Designing a minibinder against 4-hydroxy-4-methyl-2-oxoglutarate aldolase

The binder covered a mostly helical surface of 4-hydroxy-4-methyl-2-oxoglutarate aldolase, where a small nonpolar patch lay among charged side chains. All structures and binding outcomes here were predicted by computation, and none was measured.

Target sequence: MVKTADLCDDYADELTLCRMELKSFGGKKQFEGPISTVKVFEDNVLVKESLKTIPEGHVLVVDGGGSKNCALVGDLLGAIAEERKIAGIIVNGCVRDTAELATQNIGVLALGSNPFKSIKKGEGERDIPVNFGDAAFVPGHYVYADEDGVVVAEQKL

Starting binder, 92 residues: SDAEEALEELEALYYRIYNEHRDVESMREFVRRHGSLEEYGDRIFLKLLYFVDYLEDNSPGTEDAREFKEMFREYARRKRAAEAAAAAEEAQ

Co-folded model of the target and the binder:
Amino acid sequence: MVKTADLCDDYADELTLCRMELKSFGGKKQFEGPISTVKVFEDNVLVKESLKTIPEGHVLVVDGGGSKNCALVGDLLGAIAEERKIAGIIVNGCVRDTAELATQNIGVLALGSNPFKSIKKGEGERDIPVNFGDAAFVPGHYVYADEDGVVVAEQKL
Amino acid sequence: SDAEEALEELEALYYRIYNEHRDVESMREFVRRHGSLEEYGDRIFLKLLYFVDYLEDNSPGTEDAREFKEMFREYARRKRAAEAAAAAEEAQ
Repeated sequence: MVKTADLCDDYADELTLCRMELKSFGGKKQFEGPISTVKVFEDNVLVKESLKTIPEGHVLVVDGGGSKNCALVGDLLGAIAEERKIAGIIVNGCVRDTAELATQNIGVLALGSNPFKSIKKGEGERDIPVNFGDAAFVPGHYVYADEDGVVVAEQKL
Repeated sequence: SDAEEALEELEALYYRIYNEHRDVESMREFVRRHGSLEEYGDRIFLKLLYFVDYLEDNSPGTEDAREFKEMFREYARRKRAAEAAAAAEEAQ
């Protein structure tokens, strides 16, 4: 993957920075891919459904509303994503089982960790634009992530 | 092959538990009998992962769900160790 700093040098007008402070929990520090989305609030049923169904190579962007009251992704969902060759998961919310996530060959970015699990009512919506960090994550657009940050483009550059 | 027979048995057990609401004792016996499941490859790993996922959805907080989750974590650690050892031998 090309570094985000180099992409910004070459394509500044085509990139938007996600200004949310996100921490890396996965085994990959750098990842990229087409965007799939899910919007939830403290309920990870649709997050799991998305990880089981989105195409290989995609990045799932999870808008959890910024809630830090529970984790939306743990080691089982990370293992599903790794096995399905999902490029990464970006979570506007929390994760858990971080020791296990760190061994998995996927990117995982989140606001932080929380050992409490989510509820399971199945509420939320998949495959819609989601917005956080002053960036729009639109299904079918493209995201690049590394140690310097997360940038979004309307197409692979 | 032993891996193909193990996979067929695992699929049948998963079907019965998932669709017929049978108890998980047969799956516990399967895992106990096949102590080195990591050697059977990714197909069995994936089936065990989805079985644990099923338990988390349908029997959350039970001793069975906790037990199988921990067994899966140990299996995952062994599988990663085997993959790392194989990669190191090829790089030699």

The target's patch consisted of L76, A79 and I80, bordered by the basic K48 and K52 and the acidic D75, E83 and D97. The binder met it mainly with its third and fourth helices. Each step was made on the best design so far, called the working design, and compared with it.

Step 1. L to F at position 49, R to K at 73 and R to E at 80, placed together in the starting binder, shifted predicted binding very unfavorably. Binder L49, on helix 3, had rested on the target's nonpolar patch. On helix 4, R73 had formed salt bridges with target D75 and D97, while R80 had paired with target E82 and hydrogen-bonded to T103. Afterward the binder could not be placed reliably. A bulkier ring, a shorter cation and a reversed charge could each have contributed, and all were dropped.

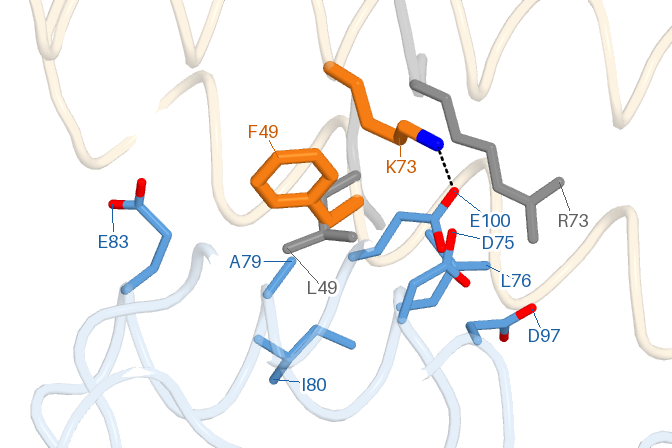
L to F at 49 and R to K at 73 near target D75, L76, A79, I80 and D97, with old side chains in gray, new ones in orange and target residues in blue. In every panel, a dashed line is a polar contact in that particular model; the text counts only contacts that most of the models share.

Step 2. Y to N at position 50 gave a binder predicted to bind about as strongly as the working design. The tyrosine, on helix 3, had leaned on target K52 and I80, whereas the small amide made no lasting contact. Binder K69 also left target L76. The ring's packing appeared dispensable, but Y50 stayed.

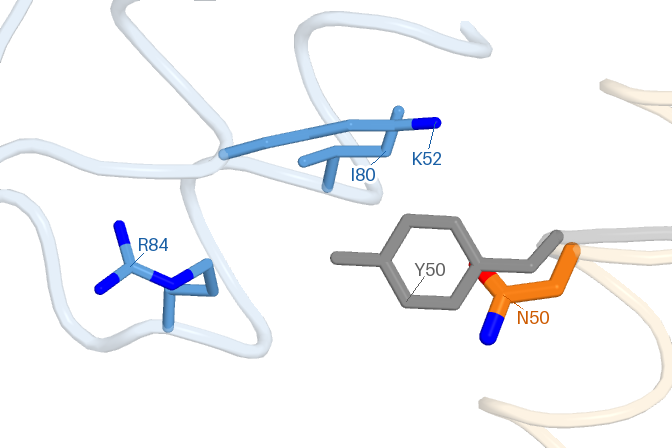
Y to N at 50, with target K52, I80 and R84.

Step 3. P to V at position 60 amounted to a neutral replacement for predicted binding. Neither side chain held contact with the target from this loop. Elsewhere, binder L46 reached target R84, and binder D57 and K79 formed salt bridges with target K120 and E83. These additions brought no clear benefit, and the proline was retained.

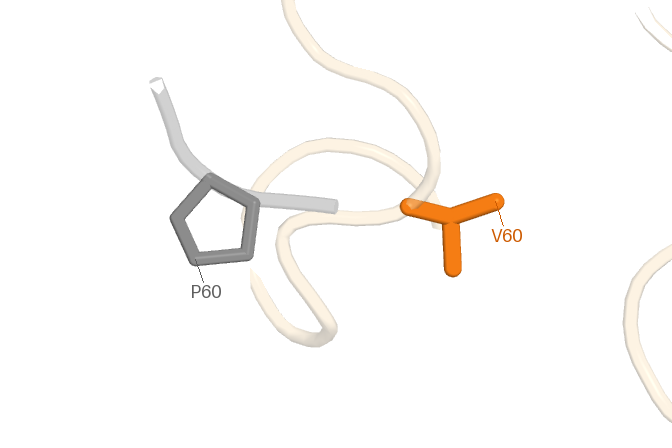
P to V at 60, with the old binder laid onto the new pose and no target residue near enough to draw.

Step 4. F to R at position 72 moved predicted binding in a favorable direction. The phenylalanine, on helix 4, had packed against target L76 and A79. Arginine still lay against L76 and added a salt bridge to D75, probably suiting this boundary because it has both a nonpolar stem and a charged tip. Binder L46 and D53 gained packing contacts, while K69 lost target L76 and R80 lost target E82. R72 entered the working design.

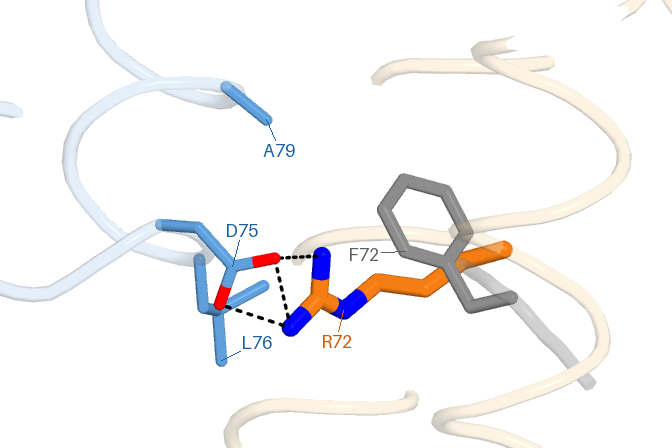
F to R at 72, with target D75, L76 and A79.

Step 5. With V to S at position 24, the binder was predicted to bind far more strongly. This loop residue had no stable target contact in either form. Binder R80 regained its salt bridge to target E82 and moved its hydrogen bond to the backbone of T103, and binder D42 no longer sat near the like-charged target E83. The serine may have acted through the binder's fold, though the contacts did not establish why the gain was so large. S24 was carried forward.

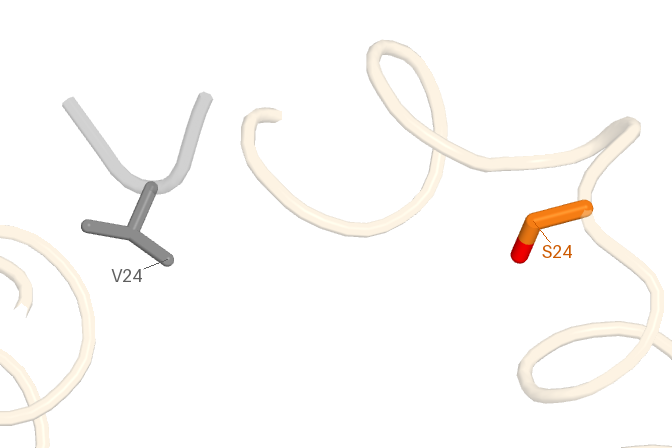
V to S at 24, with the old binder laid onto the new pose and no target residue within drawing range.

Step 6. R back to F at position 72 was a large downgrade to predicted binding. The ring still touched target L76 but could not form the salt bridge to D75. Binder L46 also lost target R84, and binder L49 and K79 both lost target E83. Packing alone seemed insufficient at 72, and arginine remained.

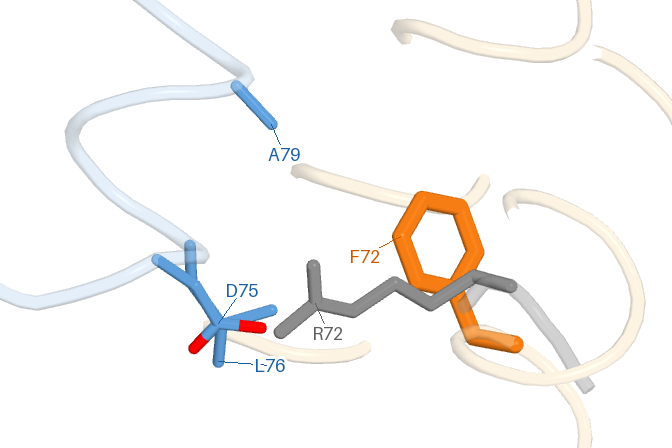
R to F at 72, with target D75, L76 and A79.

Step 7. R to H at position 72, introduced into the working design, shifted predicted binding unfavorably. Histidine kept neither the bridge to target D75 nor the packing on L76, and binder K69 came near the like-charged target R96. Although polar, histidine is shorter than arginine and mostly uncharged, so it may have lacked the reach for this site. It was discarded.

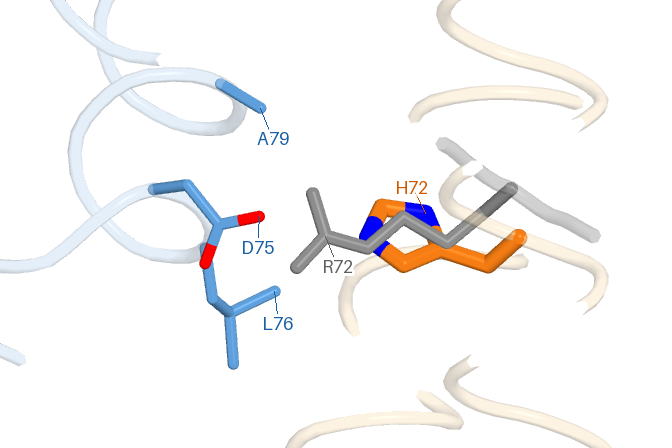
R to H at 72, with target D75, L76 and A79.

Step 8. Y to D at position 50 produced a binder expected to bind far more weakly. Aspartate traded the ring's packing on target K52 and I80 for a salt bridge to K52. Meanwhile binder D53 and D57 lost their bridges to target K52 and K48, and L49 left target E83, despite new contacts from binder R73 and R80. Since the similarly sized asparagine had been tolerated, the charge was the likelier problem, perhaps competing with D53 for the same lysine. Y50 was kept.

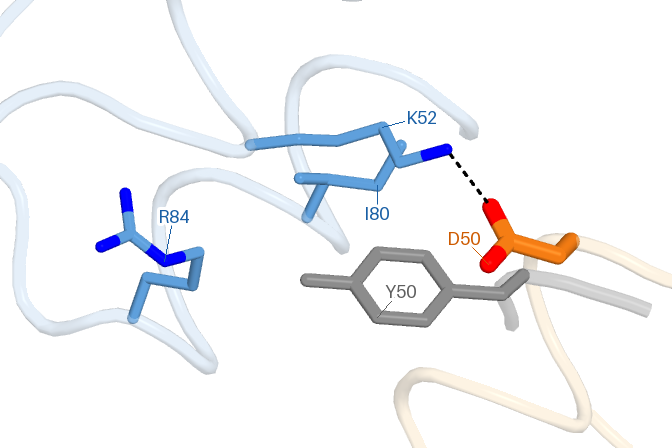
Y to D at 50, with target K52, I80 and R84.

Step 9. R to Y at position 72 counted as neutral for predicted binding. Tyrosine preserved the packing on target L76 and replaced the salt bridge to D75 with a hydrogen bond. Set beside phenylalanine, which lacks only the hydroxyl, this suggested that a polar link to D75 mattered more than a positive charge. The working design kept R72.

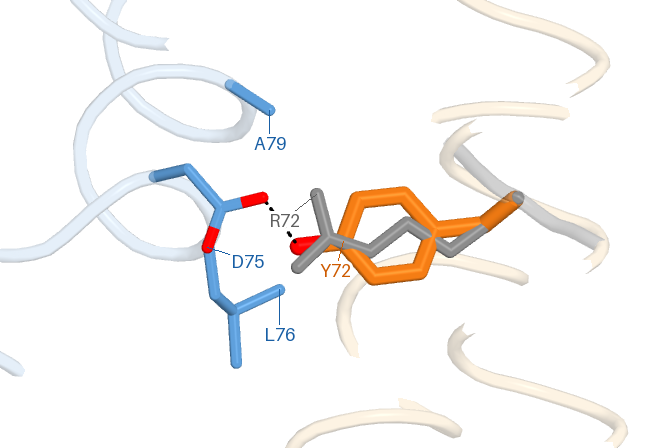
R to Y at 72, with target D75, L76 and A79.

Step 10. F to H at position 45 left predicted binding about where it was. On helix 3, both rings lay against target E83, and histidine added a hydrogen bond to it. Binder R72, however, lost its packing on target L76. The position seemed to accept either ring, and F45 stayed.

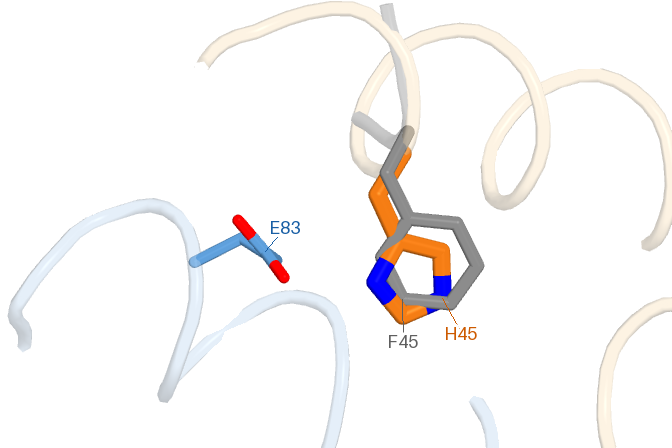
F to H at 45, with target E83.

Step 11. R to Y at position 33, L to E at 46 and Y to V at 50 together gave a binder predicted to bind far more weakly. Binder R33, on helix 2, had paired with target E49 while lying near K52. Binder L46 had packed on target E83 and R84, and Y50 on target K52 and I80. No dependable bound arrangement emerged afterward. A new acid beside E83 was one plausible cause, but the replacements could not be separated, and none was kept.

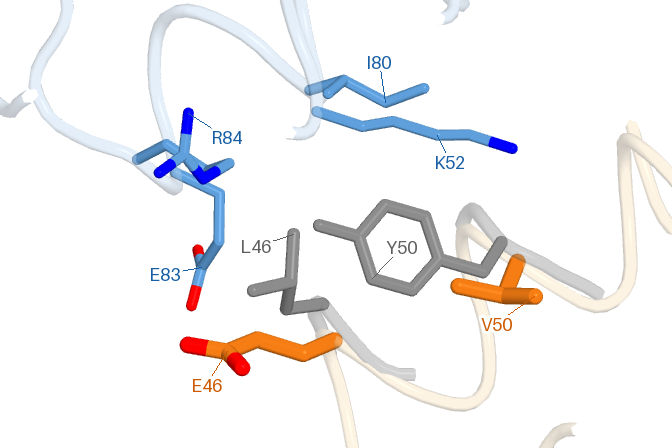
L to E at 46 and Y to V at 50, with target K52, I80, E83 and R84.

Step 12. V to A at position 52 was an upgrade to predicted binding. Both side chains touched target L76 from helix 3, so the contacts did not explain the gain. Alanine favors helices more than valine does, and its smaller size may have eased the fit against the leucine. A52 joined the working design.

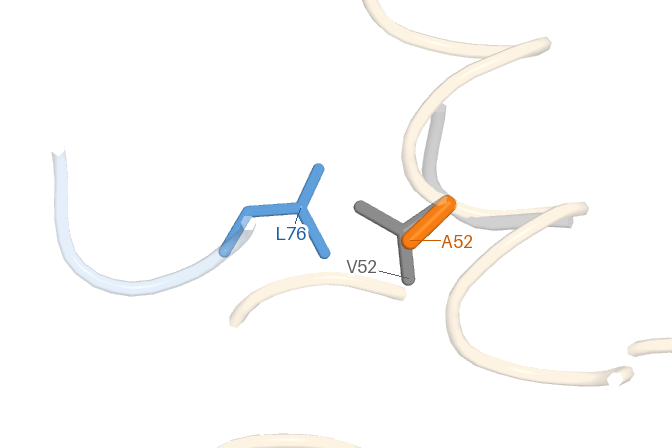
V to A at 52, with target L76.

Step 13. L to Y at position 49, A to W at 52 and R to E at 72, applied together, shifted predicted binding sharply for the worse. Y49 retained the leucine's contacts with target L76, A79, I80 and E83, and W52 extended from L76 to D75. E72 lost both D75 and L76, and binder K79 lost its bridge to target E83. Repulsion from D75 would fit the earlier results at 72, but crowding by the larger rings was also possible. The set was rejected.

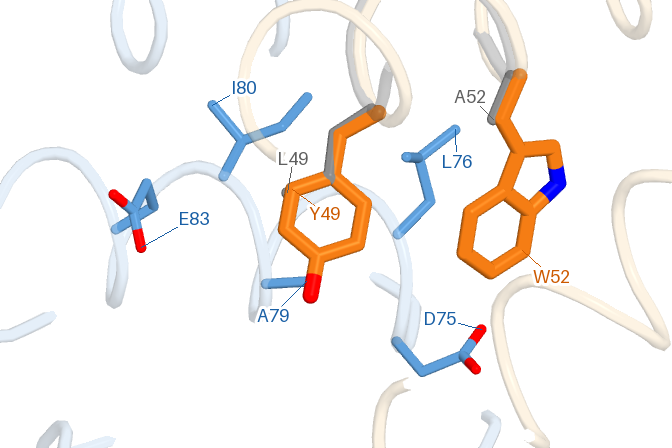
L to Y at 49 and A to W at 52, with target D75, L76, A79, I80 and E83.

Step 14. Y to F at position 14 yielded a binder modelled to bind about as strongly as the working design. The replacement removed a hydroxyl from helix 1, where neither ring engaged the target. Y14 was retained.

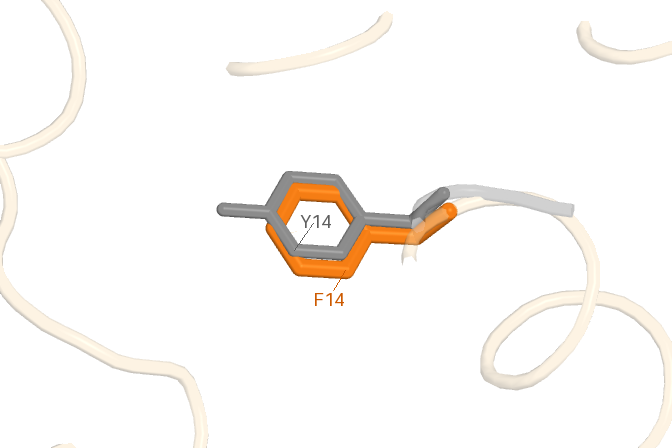
Y to F at 14, with no target residue close enough to show.

Step 15. V to I at position 31, H to A at 34 and K to F at 47 jointly improved predicted binding. Positions 31 and 34 lay on helix 2 and position 47 on helix 3, and none held contact with the target before or after. Binder L46 lost its packing on target E83, which hardly explained a gain. The more nonpolar side chains may have steadied the binder's helices, but no single one could be credited. All three were carried forward.

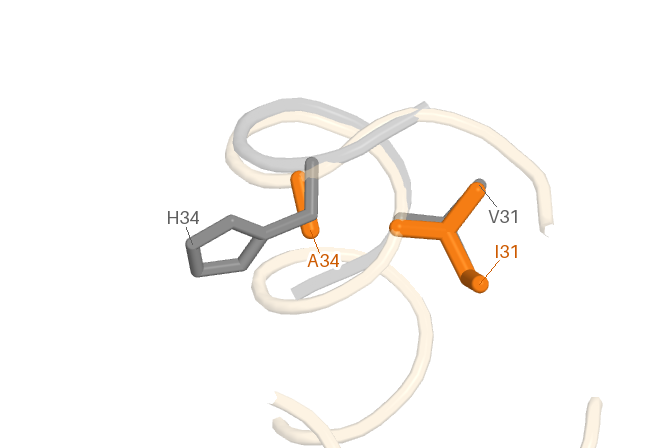
V to I at 31 and H to A at 34, with no target residue near enough to draw.

Step 16. L to N at position 49, D to E at 57 and R to Q at 73, once in the working design, shifted predicted binding strongly downward. N49 still met target L76 and I80 but lost A79 and E83, while binder L46 regained E83. E57, on helix 3, lost the aspartate's salt bridge to target K48. Q73 only grazed target D75, where arginine had bridged D75, D97 and E100. Packing and charge pairing thinned together, leaving their shares of the loss unknown, and the set was dropped.

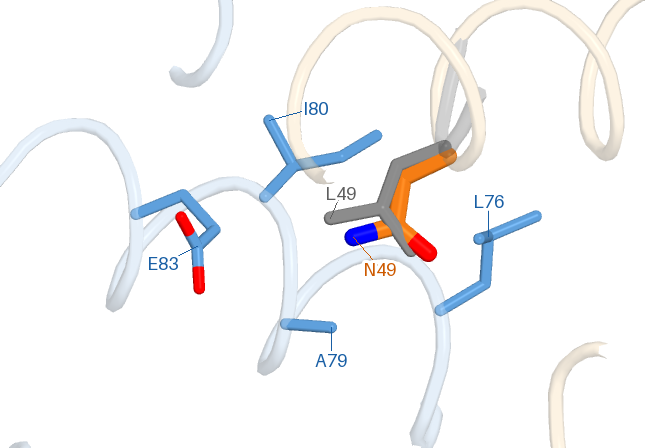
L to N at 49, with target L76, A79, I80 and E83.

Step 17. Y to D at position 50, on the updated working design, gave a binder predicted to bind more weakly. Aspartate again exchanged packing on target K52 and I80 for a bridge to K52. Binder R33 came near that like-charged lysine, and binder L46 regained target E83. This time D53 lost no bridge, so competition could not be the whole explanation. The cost of holding a charge beside the nonpolar I80 would fit both aspartate results and the tolerance of asparagine. Y50 remained.

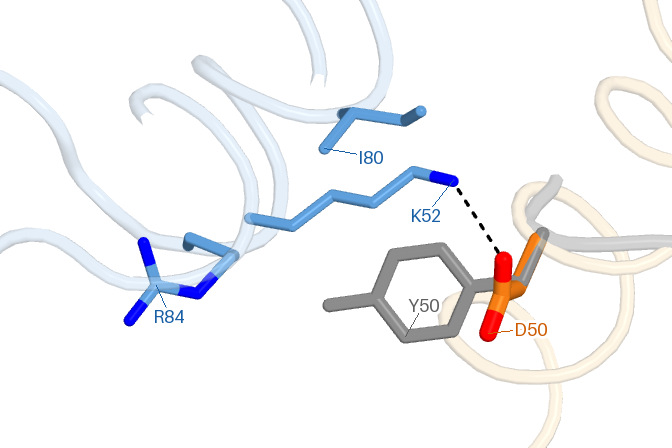
Y to D at 50, with target K52, I80 and R84.

Step 18. E to D at position 56 was a neutral replacement in the prediction. Both acids only brushed target L76 from helix 3, and binder R80 lost its packing on target T103. Side-chain length seemed to matter little at so marginal a contact, and E56 stayed.

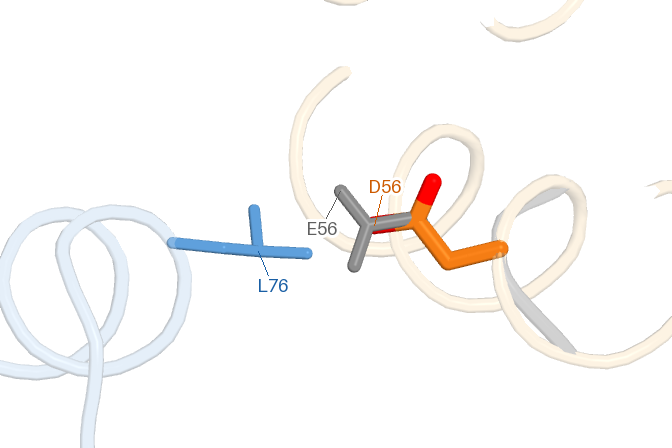
E to D at 56, with target L76.

The best design overall was the one from step 15. It carried S24, I31, A34, F47, A52 and R72, had a confidently modelled interface, and was predicted to bind far better than the starting binder.

Final binder: SDAEEALEELEALYYRIYNEHRDSESMREFIRRAGSLEEYGDRIFLFLLYFADYLEDNSPGTEDAREFKEMRREYARRKRAAEAAAAAEEAQ

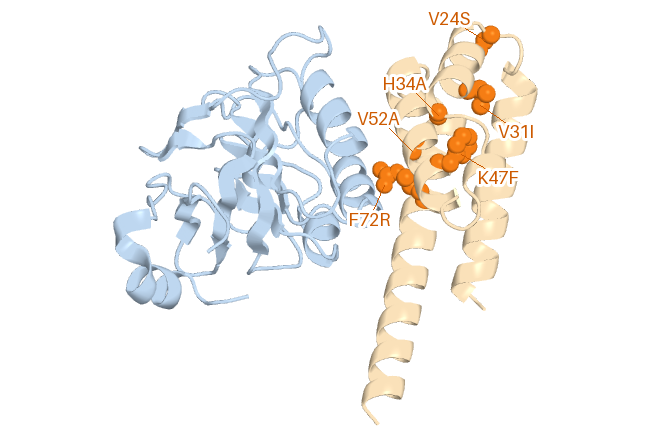
The final complex, with the target in pale blue, the binder in pale orange and side chains that differ from the start as orange spheres.

Taken together, the predictions favored a compact nonpolar center against target L76, A79 and I80, supplied by binder L49 and a small alanine at 52. Position 72 did best with a long side chain able to lie on target L76 and bond to D75, either arginine or tyrosine. Around this center, binder D53 and D57 paired with the target's K48 and K52, R73 with its D75, D97 and E100, and K79 with its E83. Binder L46 packed on target R84, and R80 hydrogen-bonded to target T103. None of these surrounding residues, nor L49, was replaced alone, so their individual worth remained uncertain. Position 45 accepted phenylalanine or histidine, and position 50 tyrosine or asparagine.

The predictions argued against aspartate at 50, despite its salt bridge, and against phenylalanine or histidine at 72. Every combination that altered L49 also fared far worse. Away from the interface, they favored serine at 24 and the group of I31, A34 and F47, a sign that residues with no steady target contact were also worth varying.